Minibinder edits against anaerobic ribonucleoside-triphosphate reductase-activating protein

Target sequence: MNYAEIKKFDIANAPKVCCTIFFSGCTHNCKGCFNKEVQNFNYGKEFSNEVMNYFISKASHKQIKNICILGGEPFQQEIDIMINFLERLKIEVKKPIWVWTGYLYEELLKDRNKNRLLKYIDVLIDGRFELDKKDLNLRFRGSSNQRIIDVQKSLKQNKIIEFLY

Starting binder, 66 residues: NDDMTNKELIKALKEEFKKLEKVRGTEEFLKFMYPGRGFEYPPIGESKEAFKVYKKLFDEVVKQLQ

Predicted complex (target, then binder):
């Protein structure tokens, strides 16, 4: 699996200073997708163990407050590699993990493989961008149909709990 | 631990700010600012407003690091 970009100090996606990775590859084919180049799974560079170690090192900086995982579609990456990466982030970095997805949370719960990632995720921004619902005043998302989900509380209470920021 | 100092982080953020300031009011800035928000083709006026939001975030982060 490949990544398009690593932003060591990102202020644009989640609160405060974040360490952010954009994975390559997405089959959602959304109208209005800004990241058309990252829809190609072969775009960018290999997400090797050396790259994973580099990201973990940069994410461990004391001023990094959140870890952001975006790209094409994080839930379409190689699941076992993603599990290993998320586990290392939880154990070695211990900062909130924010993930953006074009899937709905309900779809992820029903998918036997994609569901396995949810236990590592703190905040999920779910849903596809919808141009007719675009709103520049929204934080962390581009359209009002997208949700900001507290994943661990939602899993515990077996219902969608909004992340309060 | 090879953690970057607050001064080094502020310097890196200022260098990025300078690059982004050159493209304020353009689609390029919006593509940078809102990759996770899914904006496809915002009006040019929205790019200038988005830069104001970015500048506010930048000023707040720099203040917190000082």
């Amino acid at each position: 699996m490949n990544y398009a970009e690593i932003k060591k100090f990102d202020i644009a996606n989640a609160p405060k200073v974040c360490c952010t990775i954009f994975f390559s590859g997405c089959t959602h084919n959304c109208k209005g997708c800004f990241n058309k180049e990252v829809q190609n799974f072969n775009y960018g560079k290999e997400f090797s163990n050396e790259v994973m170690n580099y990201f973990i090192s940069k994410a461990s900086h004391k001023q990094i407050k959140n870890i952001c995982i975006l790209g094409g579609e994080p839930f379409q990456q190689e699941i076992d590699i993603m599990i290993n990466f998320l586990e290392r982030l939880k154990i070695e970095v211990k900062k909130p993990i924010w993930v953006w997805t074009g899937y709905l949370y309900e779809e992820l719960l029903k998918d036997r493989n994609k569901n396995r990632l949810l236990k590592y995720i703190d905040v999920l921004i779910d849903g596809r961008f919808e141009l007719d619902k675009k709103d520049l005043n929204l934080r962390f998302r581009g359209s009002s149909n997208q949700r900001i989900i507290d994943v661990q509380k939602s899993l515990k209470q077996n219902k969608i709990i909004e992340f309060l920021y | 631990n090879d953690d970057m100092t607050n001064k080094e982080l502020i310097k890196a953020l200022k260098e990025e700010f300078k690059k982004l300031e050159k493209v304020r009011g353009t689609e390029e800035f919006l593509k940078f600012m809102y990759p996770g928000r899914g904006f496809e083709y915002p009006p040019i006026g929205e790019s200038k407003e988005a830069f104001k939001v970015y500048k506010k975030l930048f000023d707040e982060v720099v203040k917190q690091l000082q």

The site on the activating protein consisted mostly of loops. The binder's N-terminus and helix 1 lay against target F9, H61 and Q63, and helix 3 covered target I11. The long loop between helices 2 and 3 ran across target F22, G32, F34, N35, F129 and L136. All structures and binding effects here were computed, and experiments would be needed to confirm them.

With M4R/V61F applied, predicted binding fell below that of the starting design. Binder M4 had rested on target F9 and made a backbone hydrogen bond to H61, while V61 in helix 3 had touched target I11. The mutant could not be placed reliably on the target, so there were no new contacts to explain the loss or assign it to either edit. The starting design remained the incumbent.

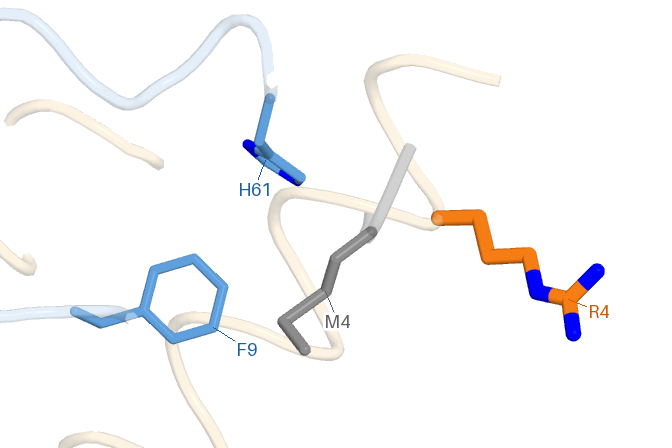
M4R near target F9 and H61, overlaid on the earlier pose, with the old side chain gray, the new one orange and target residues blue. Here and below, any dashes link polar atoms that lie close in one sampled model; some don't hold up in repeat predictions, and the text doesn't count them.

P35R/R37K was a predicted gain for binding. In the long loop, P35 had contacted target F22 and made a backbone hydrogen bond to target N35. Arginine kept the F22 contact and formed a salt bridge with target E5. Binder R37 had only grazed the target around F140, whereas lysine hydrogen-bonded to target N13 and lay against W100. Binder F32 also met target A12. Either new polar pairing could have helped, and both edits were carried forward.

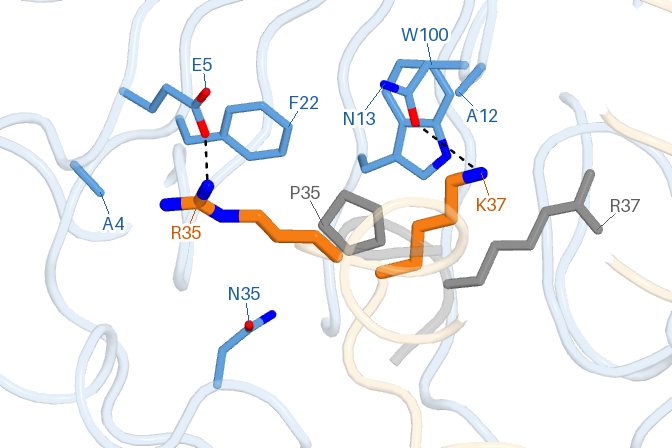
P35R and R37K with target E5, N13, F22 and W100, the old binder overlaid on the new pose.

The A50P/V61A mutation boosted computed affinity. In helix 3, A50 had made no lasting contact, and proline now reached target L136. Alanine at 61 touched target I11 and K16 as valine had. Binder Y41 left target F34 for L131 and a backbone hydrogen bond with G32, while binder M4 moved from target F9 and H61 to Q63. Covering the hydrophobic L136 plausibly helped, though the edits were not tested separately. This mutant became the incumbent.

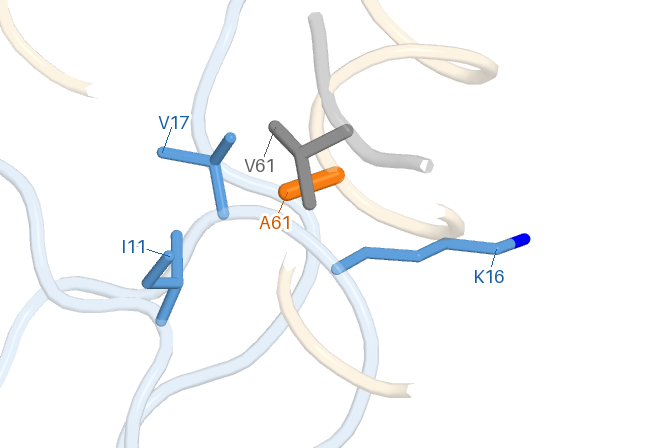
V61A beside target I11, K16 and V17.

M4L probably made no real difference to modelled binding. Leucine kept the N-terminal loop's backbone hydrogen bond to target Q63 and added contact with F9. Elsewhere, binder E46 gained a salt bridge with target K134, and binder Y41 lost target L131. The exchange brought no evident net benefit, and the edit was dropped.

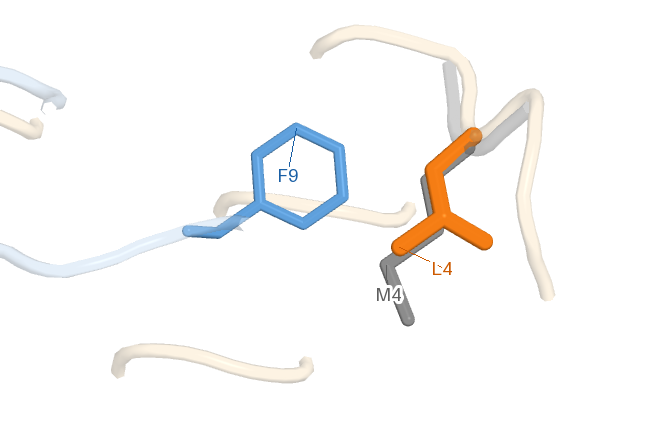
M4L next to target F9.

According to the prediction, the N6T/I44W mutant bound about as well as the incumbent. Threonine in helix 1 preserved the asparagine's hydrogen bond to target Q63. In the long loop, I44 had only brushed target K134, while tryptophan spread over target F34 and L136. Binder P43 lost its own L136 contact, so the large ring may partly have replaced existing packing. Neither edit was kept.

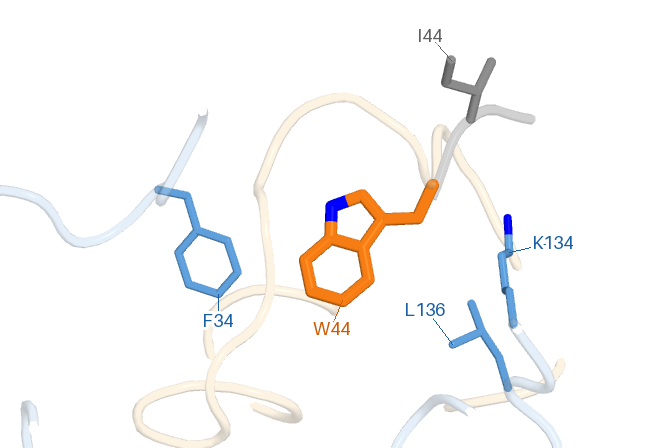
I44W among target F34, K134 and L136.

With N1H/R35F/E40V applied, predicted binding was greatly reduced. Histidine gave up N1's hydrogen bond to target K8. Phenylalanine at 35 still lay on target F22 but could not pair with the charge of E5. Valine at 40 lost the backbone hydrogen bond to target C33, and binder K37 and G38 lost theirs to target Q146 and F129. The long loop seemed to have loosened at several points, with no single edit demonstrably responsible. The incumbent stood.

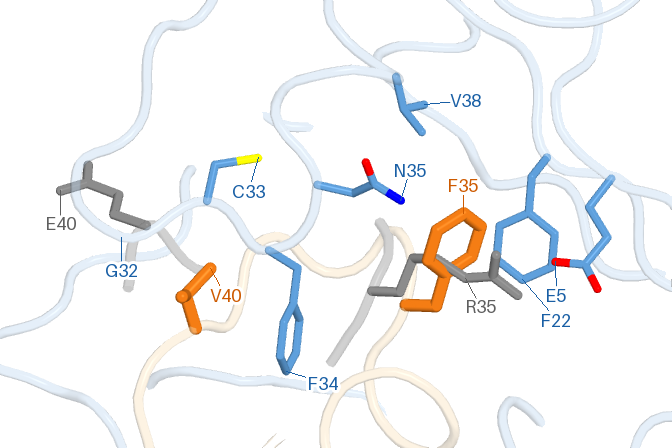
R35F and E40V with target E5, F22, G32, C33 and N35.

T5S/R35Y/A61I was a large loss for computed binding. Binder position 5 stayed at the fringe of target Q63, and isoleucine at 61 met target I11 and K16 as alanine had. Tyrosine at 35 kept target N35 but lost both the E5 salt bridge and the F22 contact. The binder shifted, and its residues 37, 38 and 40 lost backbone hydrogen bonds. A second setback with an aromatic at 35 suggested that positive charge mattered there, although both mutants carried other edits. None was retained.

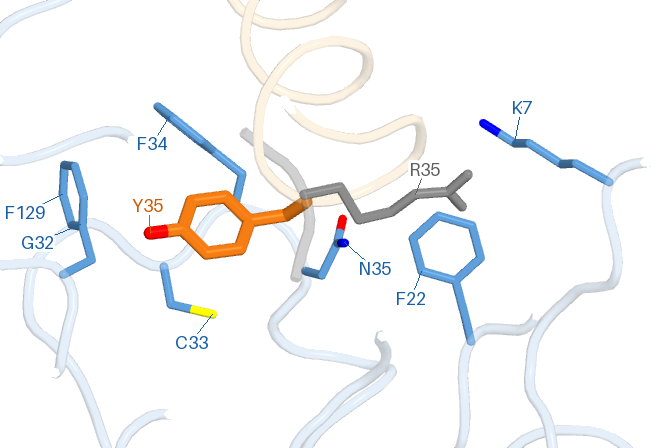
R35Y with target K7, F22, F34 and N35.

The T5Y/F39V mutation compromised predicted affinity. Where T5 had hardly reached the target, tyrosine contacted target F9, H61 and Q63 and hydrogen-bonded to H61. The smaller valine at loop position 39 held target F34 and F129 but let go of L136 and G142. Binder M4 and L9 also lost target Q63, and binder V53 lost target R139. The cost could have come from the rearranged N-terminus or the reduced loop packing. The incumbent was unchanged.

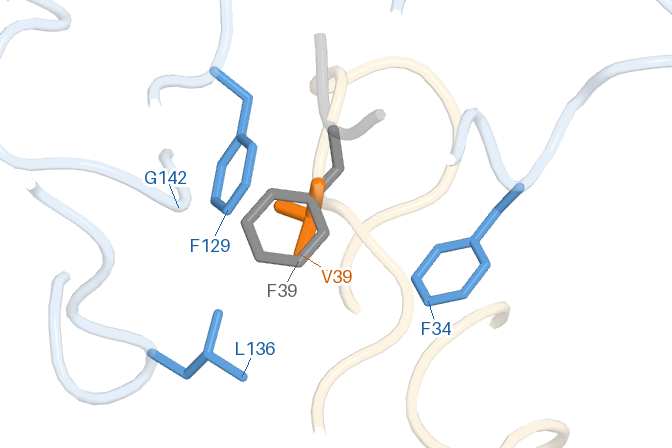
F39V among target F34, F129, L136 and G142.

L57N improved binding in the model. Leucine in helix 3 had rested on target A12, whereas asparagine hydrogen-bonded to both the backbone of target I11 and target R139. Binder K56 also settled against R139. An amide can both donate and accept hydrogen bonds, so it probably satisfied polar groups that leucine could not. As the only edit, it accounted for the gain and entered the incumbent.

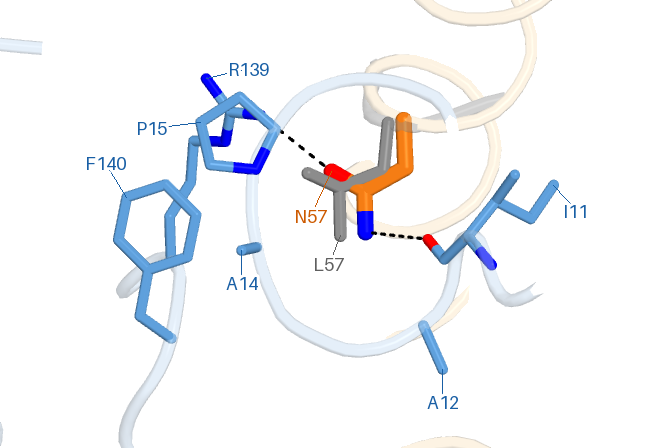
L57N with target I11, A12 and R139.

According to the prediction, the N6M/L13I mutant bound worse than the incumbent. Both edits lay in helix 1. Methionine replaced N6's hydrogen bond to target Q63 with simple packing, while isoleucine touched target I11 as L13 had. Binder M4 also lost its backbone bond to Q63, and binder F39 lost target L136. Removing two hydrogen bonds at one glutamine was a plausible cause, though a cost from the branched isoleucine could not be excluded. Both edits were discarded.

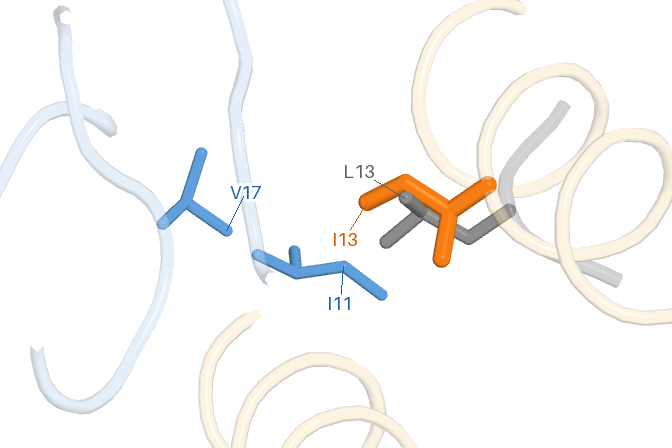
L13I beside target I11 and V17.

With M33Y/R35K/F39V applied, predicted binding was enhanced. Position 33 in helix 2 made only glancing contact before and after. Lysine at 35 preserved the salt bridge to target E5 and the contact with F22. Valine at 39 sat on target F34 and F129, where phenylalanine had covered F129, L136 and G142. Further along, binder P43 gained target L131, and binder I44 gained target F129 and K134, perhaps reflecting a better-seated loop. Since F39V had also appeared in a losing mutant, its own contribution was unclear. All three edits were carried forward.

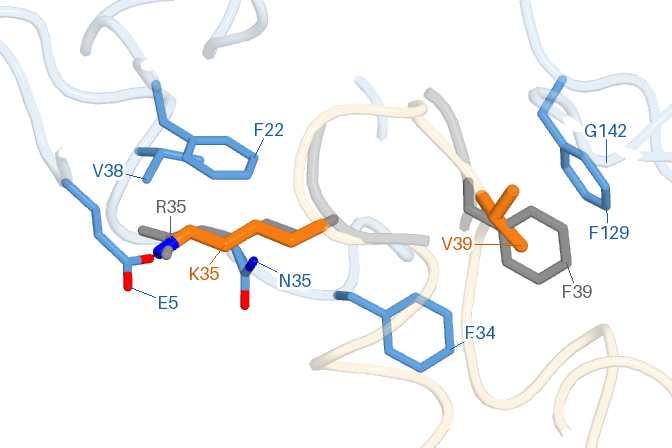
F39V and R35K with target E5, F22, F34 and F129.

L30V/Y34I was a large predicted loss for binding. In helix 2, binder L30 and Y34 had both pressed against target F34, with the tyrosine also reaching target L136. Valine made no lasting contact, and isoleucine retained only F34. The binder moved, separating its K37, P43 and I44 from target W100, L131 and F129, respectively. The shorter, beta-branched side chains probably filled this hydrophobic patch less well and may have suited the helix less. The incumbent stayed.

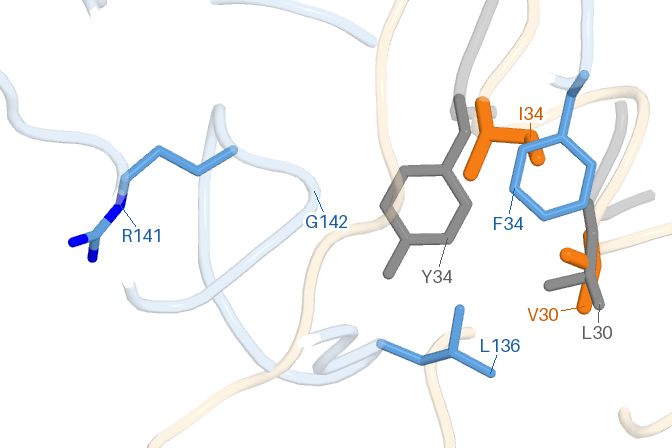
Y34I and L30V with target F34, L136, R141 and G142.

The E40P/N57L mutation left computed affinity about the same. Proline lay against target G32 and F129 as E40 had. Leucine at 57 traded the hydrogen bonds to target I11 and R139 for contact with A12, and binder A61 gained target K16. The contacts did not explain why undoing an earlier gain cost so little. Proline might have compensated, or asparagine might have mattered less in this background. The mutant was not adopted.

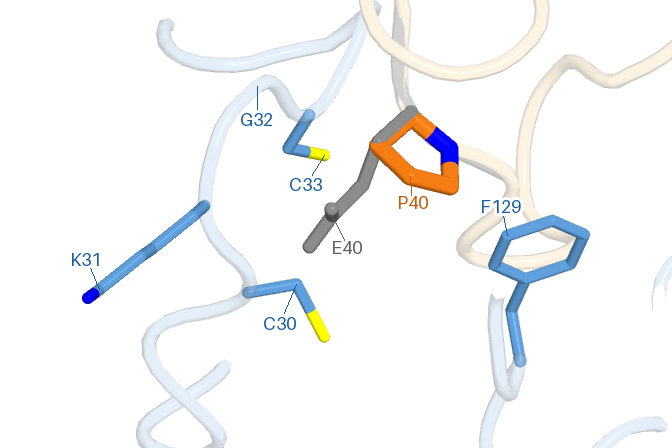
E40P near target C30, G32, C33 and F129.

D3L probably had little effect on predicted binding. In the N-terminal loop, aspartate had only skimmed target H61, and leucine found no steady partner. Swapping a charge for a hydrophobic group presumably mattered little so near the edge of the interface. The incumbent kept D3.

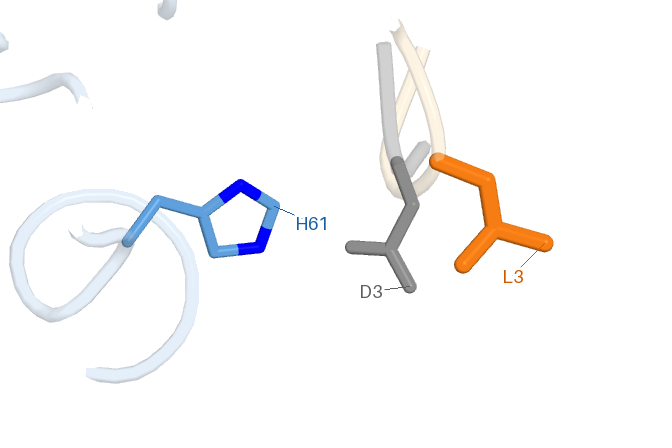
D3L near target H61.

According to the prediction, the Y33M/P50F mutant bound far worse than the incumbent. Position 33 remained marginal to target A12, and phenylalanine at 50 contacted target L136 as proline had. The losses lay in the long loop, where binder K37, P43 and I44 parted from target F140, L131 and F129. Replacing a compact, rigid proline with a bulky ring may have disturbed the neighboring loop. However, the P43 and I44 contacts had arrived with the mutant that introduced Y33, so its reversal could also have contributed. Neither edit was kept.

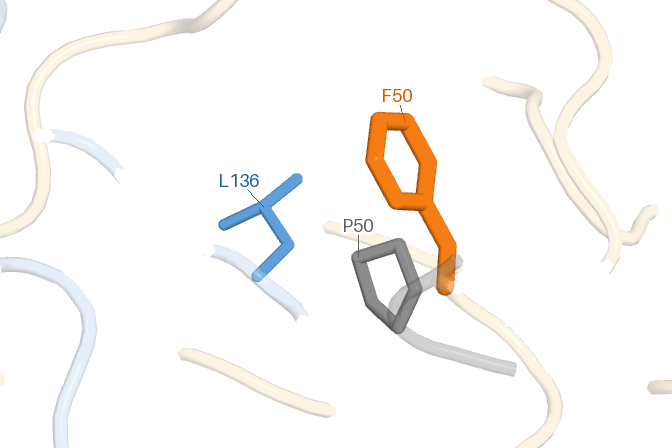
P50F against target L136.

E40P alone was binding-neutral in the model. Proline again matched the glutamate's contacts with target G32 and F129, suggesting that this loop position did not need a charge. It also made compensation by proline a less likely explanation for E40P/N57L, pointing instead to a benefit of N57 that depended on the surrounding sequence. The incumbent was retained.

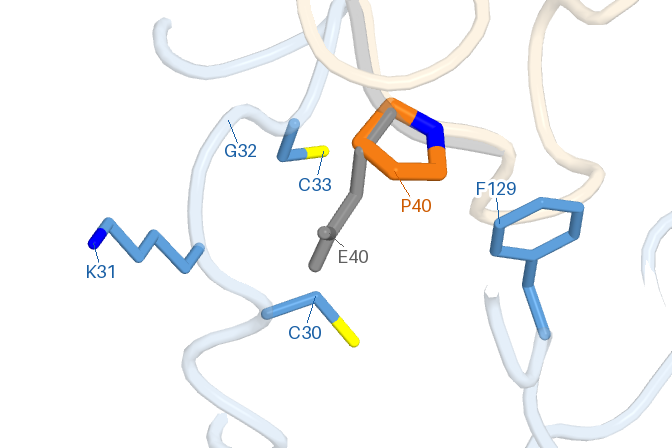
E40P with target C30, K31, G32, C33 and F129.

The best design overall carried M33Y/P35K/R37K/F39V/A50P/L57N/V61A. Its predicted binding was far better than that of the start, and its interface was modelled with confidence.

Final binder: NDDMTNKELIKALKEEFKKLEKVRGTEEFLKFYYKGKGVEYPPIGESKEPFKVYKKNFDEAVKQLQ

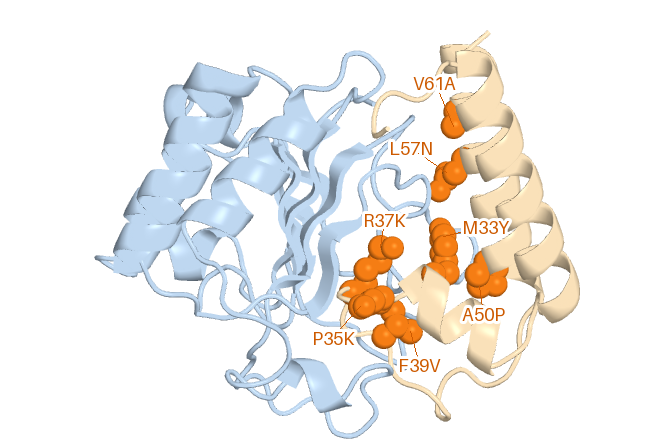
The whole final complex, with the target pale blue, the binder pale orange and side chains that differ from the start as orange spheres.

The predictions favored a long binder loop anchored by both polar and hydrophobic contacts. At 35 they favored lysine or arginine, whose charge could pair with target E5 while the chain lay on F22. At 37 they favored lysine reaching target N13 and W100. Binder L30, Y34, V39, P43, I44 and P50 covered the hydrophobic surface formed by target F34, F129, L131 and L136, with the larger residues preferred at 30 and 34 and proline at 50. Around target I11, the favored arrangement was hydrophobic or aromatic residues at binder 13, 54 and 58, a small one at 61, and asparagine at 57 bridging to target R139, although leucine later served about as well there. At binder 6, a small hydrogen-bonding residue suited target Q63.

The predictions disfavored mutants with aromatics at 35 or 50, shorter branched residues at 30 and 34, bulkier residues at 61, or methionine at 6. Like most of the preferences above, these came from combined edits and remained inferences for any one position. Added hydrophobic character at binder 3 or 44, leucine at 4 and proline at 40 brought no predicted advantage.